# Side-chain swaps in a minibinder against a thioredoxin family protein

The target was a thioredoxin family protein from a Bacteroidales bacterium.

Target sequence: MEVANSPSVNADSSAPTITVTDGKPVVVDFSASWCPPCQQLKPIFASLTKEFEGRVTMVTVDVDENSDMAAKFDVHSIPTLIFFDANGSQQDRLEGFVPEDVLRSRIENLLNSPN

Starting binder: QSFLDMSKEEQEALLKAKISPDGWQKNPALDYDSYYFEFEVDGKTYKEGIALYKDPSKPPEVQSNDKSMTEEEAMEMLFKNVLGLQ

Here is the predicted structure of the unmutated complex.
Amino acid sequence: MEVANSPSVNADSSAPTITVTDGKPVVVDFSASWCPPCQQLKPIFASLTKEFEGRVTMVTVDVDENSDMAAKFDVHSIPTLIFFDANGSQQDRLEGFVPEDVLRSRIENLLNSPN
Amino acid sequence: QSFLDMSKEEQEALLKAKISPDGWQKNPALDYDSYYFEFEVDGKTYKEGIALYKDPSKPPEVQSNDKSMTEEEAMEMLFKNVLGLQ
């Protein structure tokens, strides 16, 4: 029962989606070069990108270069991390800086979520 | 008075007075809060964030969208062009 597996955020079927072509979940880091907490997150995100290589697509999106995407996902503070399942549906969202162990745990939850 | 010689309260007040929209952010998982600025110099747009540490003994840190600048240069740009300081 999907509702009973409450460790992940319930997907809202009306929420904006992304296109996923390789069957892997996606984590998007909405960021900017002028954002001190974004820059502090950067090495953490890079380390986890390597750790989860092949299992999760992890991408950083600059909000100044991609204002349409930031608006689409209602990004009003940075960093913002949005977690998409293999179907491109939002499963989790983190606003603000998080330590590496928190981010790792949320990626693991994403990988263990039913699609 | 140099920005670095101000009290934390004075620094926060000055930064907040110069922010044009809601350009600051509490960072509860970090030991600093962030203040964000957008300004023009010679027709070029700059965006800069300043980290103001909760520990007043730690100096602020600055990040800029212009990666050709050092942190010191970015800080001087912000101080001169936004805060009106030398």

All structures and binding outcomes here were predicted, not measured.

1. Q63D changed a glutamine on the binder's third strand that lay against target W34, P36 and Q39. Introducing it was predicted to lower binding sharply, leaving the starting design as the running best. No reliable pose emerged. Aspartate is shorter and charged, probably a poor match for the tryptophan and proline rings.

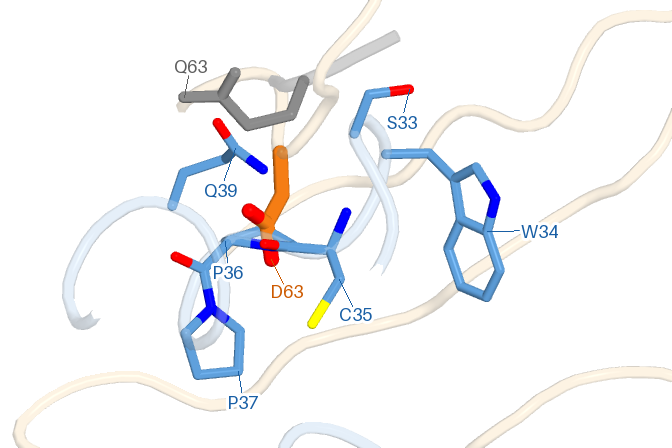
Q63D beside target W34, P36 and Q39, with the old side chain gray, the new one orange and target residues blue. Here and below, any dashes link polar atoms that lie close in one sampled model; the text counts only contacts that most of the models share.

2. G49N/A51L altered the second strand, where binder G49 shared a backbone hydrogen bond with target W34 and binder A51 touched target P36. The pair made predicted binding much weaker. The mutant could not be placed with confidence; either larger side chain may have crowded this close approach.

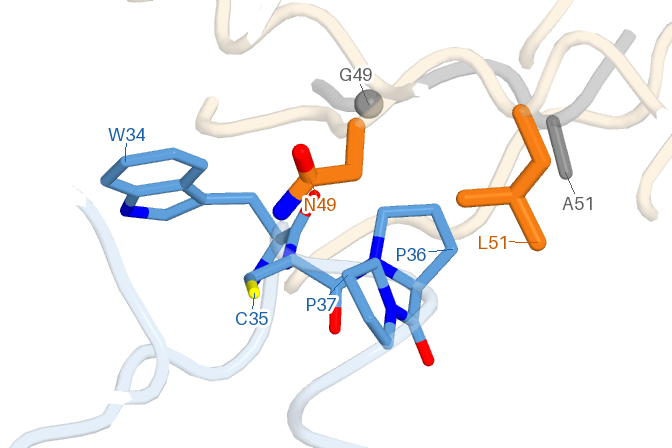
G49N/A51L near target W34, C35 and P36.

3. A29I/A51I enlarged a loop alanine resting on target F97 and the strand alanine on target P36. Against the running best, the mutant was at a large disadvantage in computed binding. Its placement was uncertain. Crowding at position 51 was again plausible, though neither swap was isolated.

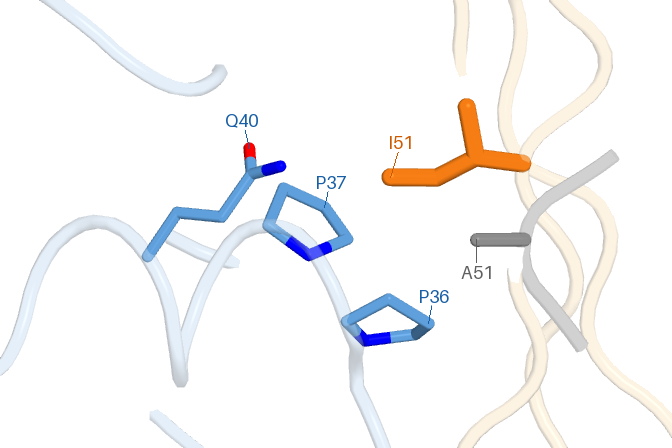
A51I beside target P36, P37 and Q40.

4. K67E reversed the charge of a loop residue that only grazed target S33 and Q39. It seemed to diminish predicted affinity greatly. No dependable pose resulted, and such faint original contacts did not explain the loss.

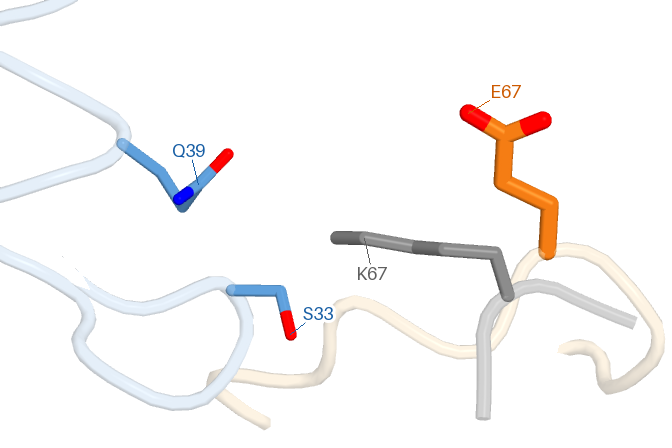
K67E near target S33 and Q39.

5. Q25I replaced a loop glutamine hydrogen-bonded to the backbone of target I78. The mutant lost much of its predicted affinity and had no settled pose. Isoleucine's side chain cannot form hydrogen bonds, so the loop may have lost an anchor.

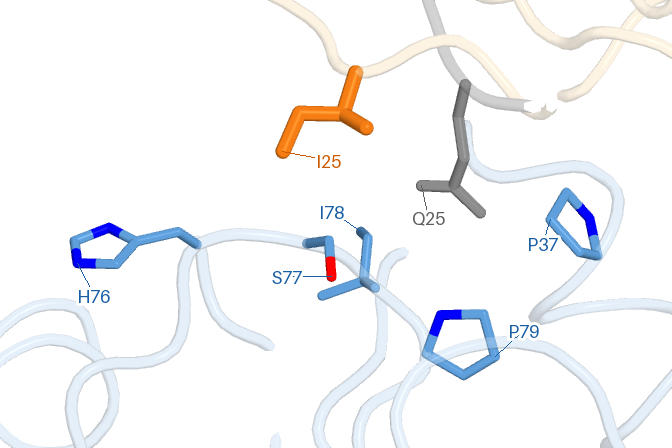
Q25I beside target S77, I78 and P79.

6. K47P removed a second-strand lysine that lay against target W34 and formed a salt bridge with target D64. The modelled complex was likely far looser than with the running best. Its geometry was unresolved. Proline lacks both the charge and a backbone NH, so it could have disrupted the strand as well as the salt bridge.

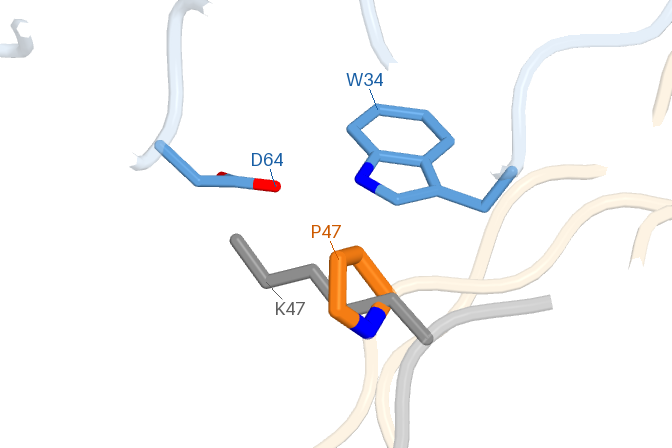
K47P with target W34 and D64.

7. Y36F/E48D took the hydroxyl from a first-strand tyrosine contacting target W34, C35 and P36, and shortened a second-strand glutamate that brushed target W34. Introducing both lowered computed binding steeply. No trustworthy pose remained. The hydroxyl may have mattered, or aspartate's low strand propensity may have unsettled the sheet.

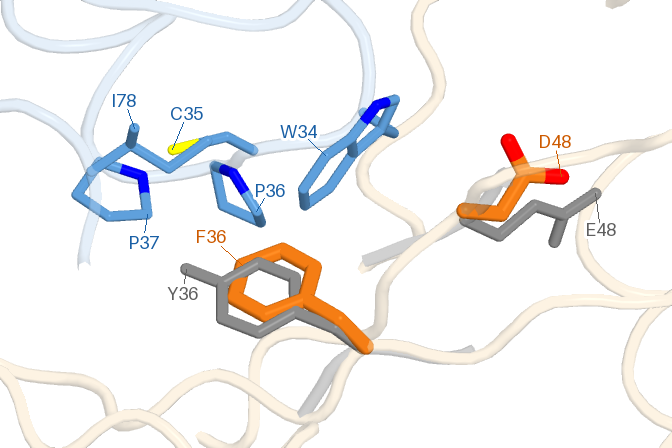
Y36F/E48D near target W34, C35 and P36.

8. N27L/A29V made a binder loop more hydrophobic, where N27 skimmed target P37 and A29 met target F97. The swaps made modelled binding much weaker. With no clear arrangement to inspect, a change in loop shape was only a guess, and either swap could have been responsible.

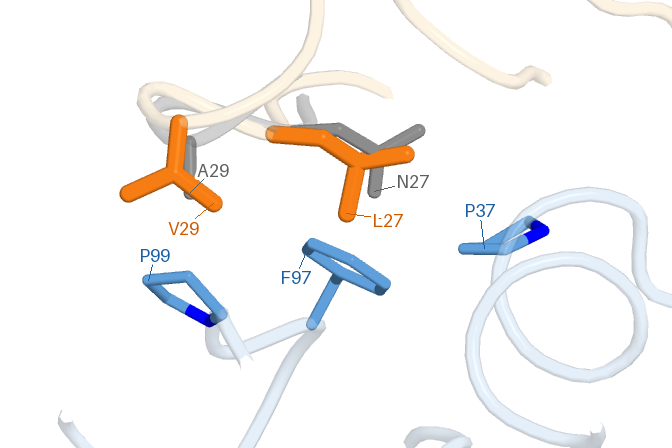
N27L/A29V beside target P37, F97 and P99.

9. Q25H put histidine in place of the glutamine bonded to the backbone of target I78. In predicted binding, the advantage went plainly to the running best. The binder adopted a different pose, with H25 against target W34. Like isoleucine, histidine apparently could not reproduce glutamine's link, despite being polar.

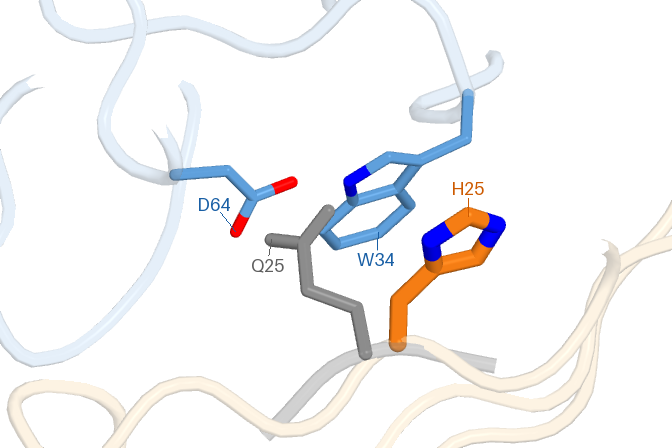
Q25H with target W34 and D64.

10. S64E/K67T changed a third-strand serine marginally touching target S33 and W34, and the loop lysine near target S33 and Q39. Together they seemed to diminish computed affinity severely. No convincing pose was found. Both this mutant and K67E removed the lysine and made the binder more negative, a possible common cause that the contacts could not confirm.

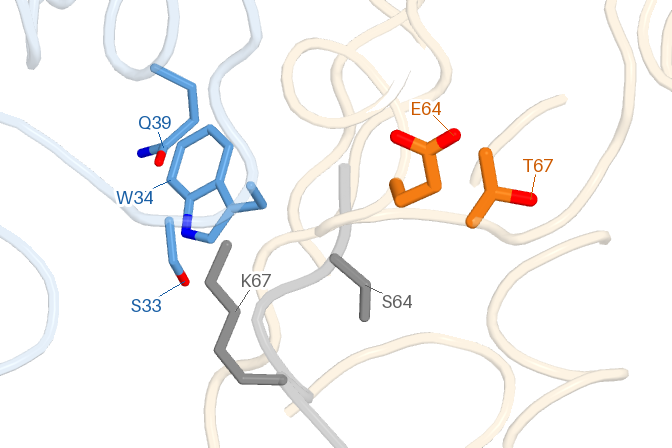
S64E/K67T near target S33, W34 and Q39.

11. G49Y placed a large ring where the binder's second strand bonded to the backbone of target W34. The mutant lost predicted affinity heavily and could not be positioned reliably. As with the earlier asparagine, a side chain here may have held the two backbones apart.

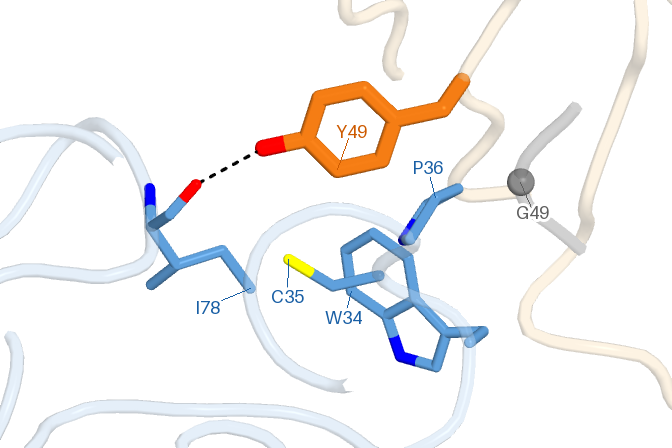
G49Y beside target W34, C35, P36 and I78.

12. A51I/Q63Y enlarged residues on neighbouring strands: the alanine touching target P36 and the glutamine touching target W34, P36 and Q39. The predicted complex was likely much looser than with the running best. Its pose was indeterminate. This echoed the other mutants with a larger residue at 51, but could not alone separate the two swaps.

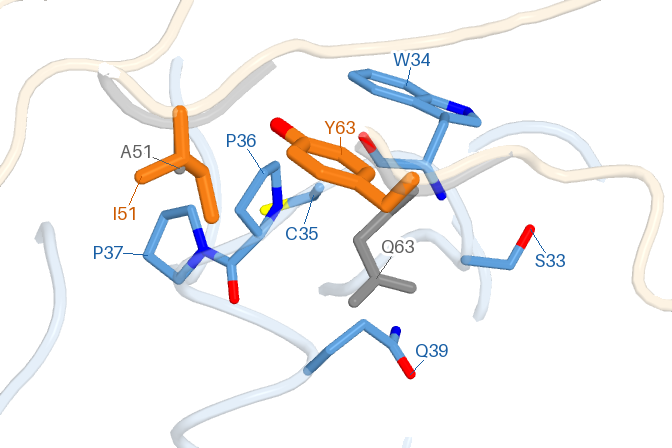
A51I/Q63Y near target W34, P36 and Q39.

13. E48R/N65A changed two peripheral residues, the second-strand glutamate grazing target W34 and a loop asparagine grazing target S33 and W34. Introducing them was predicted to lower binding greatly, so the starting design was still the running best. No firm pose emerged, and the slight original contacts offered no explanation.

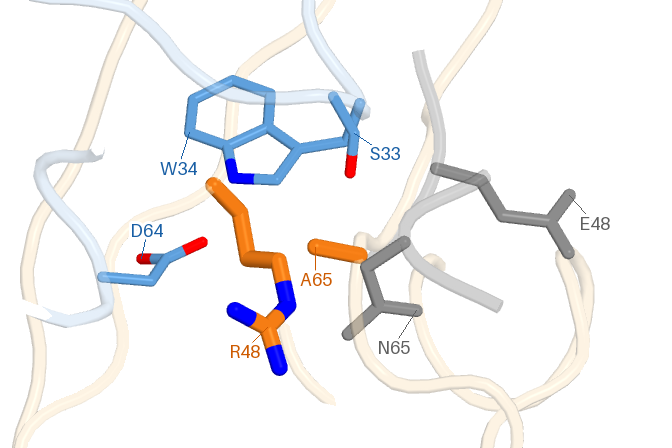
E48R/N65A with target S33, W34 and D64.

14. Q63Y alone replaced the third-strand glutamine lying on target W34, P36 and Q39. It made predicted binding stronger, and the mutant became the running best. Y63 kept the same partners, while binder S64 gained a backbone hydrogen bond to target S33. An aromatic face probably suited the tryptophan and proline rings better than an amide did. The result also identified A51I as the damaging swap in mutant 12.

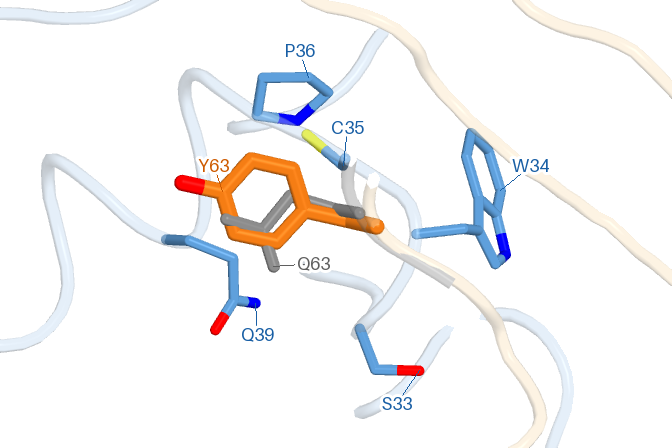
Q63Y beside target S33, W34, P36 and Q39.

15. Y32W, made with Q63Y retained, replaced a first-strand tyrosine that contacted target P36, P37 and Q40 and hydrogen-bonded to Q40 and the P36 backbone. The comparison of computed binding strongly favored the running best. Binder W32 touched only target Q40, with the hydrogen bonds gone. The bulkier indole, lacking a hydroxyl, probably could not sit as tyrosine had.

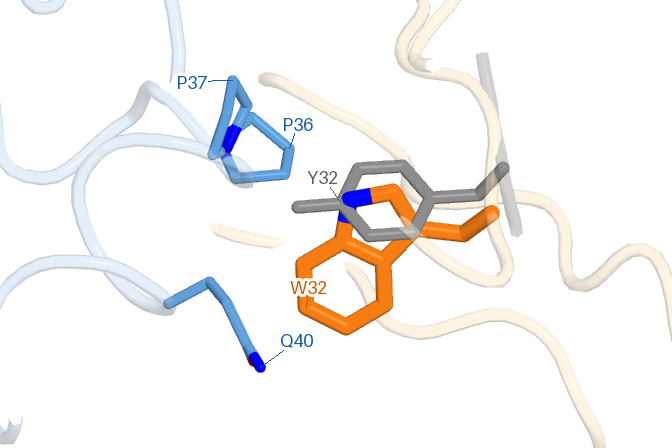
Y32W with target P36, P37 and Q40.

16. L30E/Y63E replaced a loop leucine on target F97 and the new tyrosine on target W34, P36 and Q39. The pair seemed to diminish modelled affinity drastically. Binder E30 had no lasting contact, whereas E63 kept its partners and added target C35. Binder Y32 lost its packing against target P36 and Q40, and binder Y36 came off P36. New contacts, including hydrogen bonds from binder Y36 and K67 to the target backbone, evidently did not compensate. Charge beside nonpolar surfaces was a likely cost at either position.

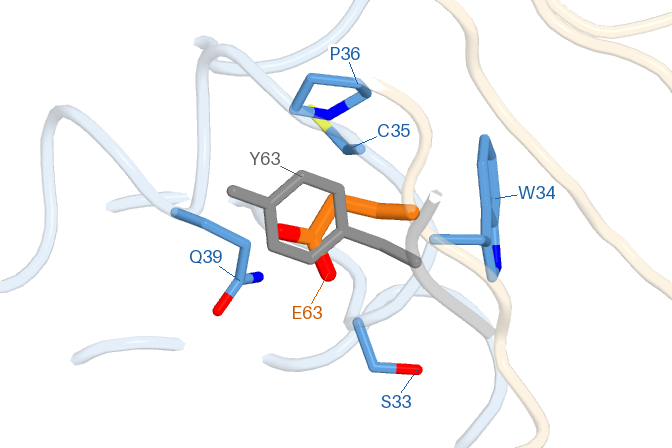
Y63E near target W34, C35, P36 and Q39.

17. W24F/Y63F changed a loop tryptophan with no persistent target contact and removed the hydroxyl from the ring on target W34, P36 and Q39. The mutant gained predicted affinity and became the running best. F24 still made no regular contact, and F63 kept the tyrosine's partners. Binder Q25 regained its starting hydrogen bond to target I78 and binder N27 settled against target P37, while binder Y32 lost its packing on target Q40. The hydroxyl at 63 appeared dispensable and F24 may have adjusted the loop, but neither swap could be credited alone.

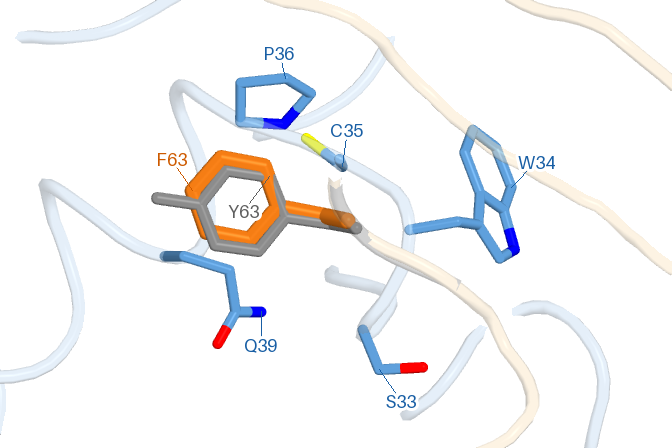
Y63F beside target W34, P36 and Q39.

18. K47R, added to the binder carrying F24 and F63, replaced the lysine that lay on target W34 and paired with target D64. The modelled complex was likely about as tight as with the running best, and the swap was not kept. R47 still touched target W34 but lost the salt bridge. Binder N65 gained contact with target W34, and binder K67 formed salt bridges with target D62 and E65, perhaps offsetting that loss.

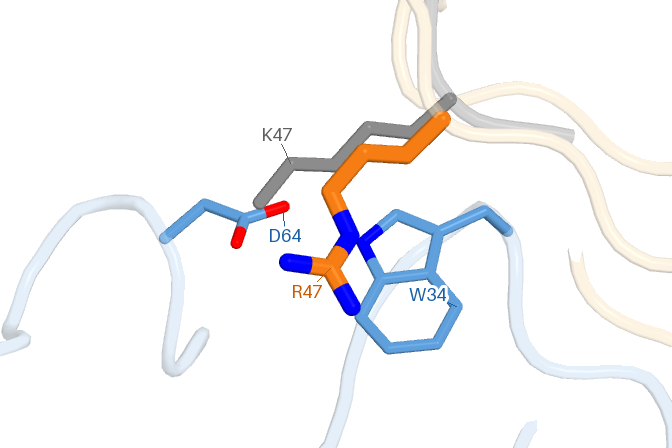
K47R with target W34 and D64.

The best design overall was mutant 17, which differed from the start by W24F/Q63F. Its predicted binding was far better than the starting design's, and its interface was modelled with confidence.

Final binder: QSFLDMSKEEQEALLKAKISPDGFQKNPALDYDSYYFEFEVDGKTYKEGIALYKDPSKPPEVFSNDKSMTEEEAMEMLFKNVLGLQ

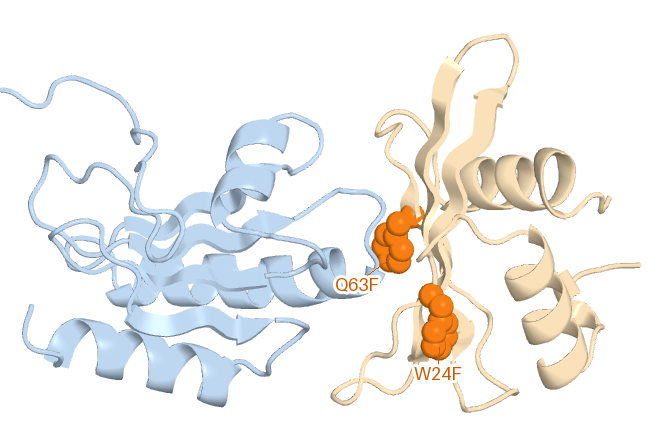
The final complex, with the target pale blue, the binder pale orange and the W24F/Q63F side chains as orange spheres.

The predictions favored a binder that covered target W34, P36 and P37 with aromatic and other nonpolar side chains. Binder position 63 did best with phenylalanine or tyrosine, alongside Y36 on target W34, C35 and P36, and L30 on target P37, Q40 and F97. Small residues suited the closest approach, with binder G49 at the target W34 backbone and binder A51 on target P36. Polar links surrounded this patch: binder Q25 to the target I78 backbone, binder Y32 to target P36 and Q40, and binder S64 to target S33. Binder K47 paired with target D64, though arginine served about equally well without that bridge.

The predictions disfavored bulk at binder positions 49 and 51, an acid at 63, tryptophan at 32, proline at 47, and isoleucine or histidine at 25. Glutamate at 67 also fared badly, so even a residue with little contact was not necessarily free to change.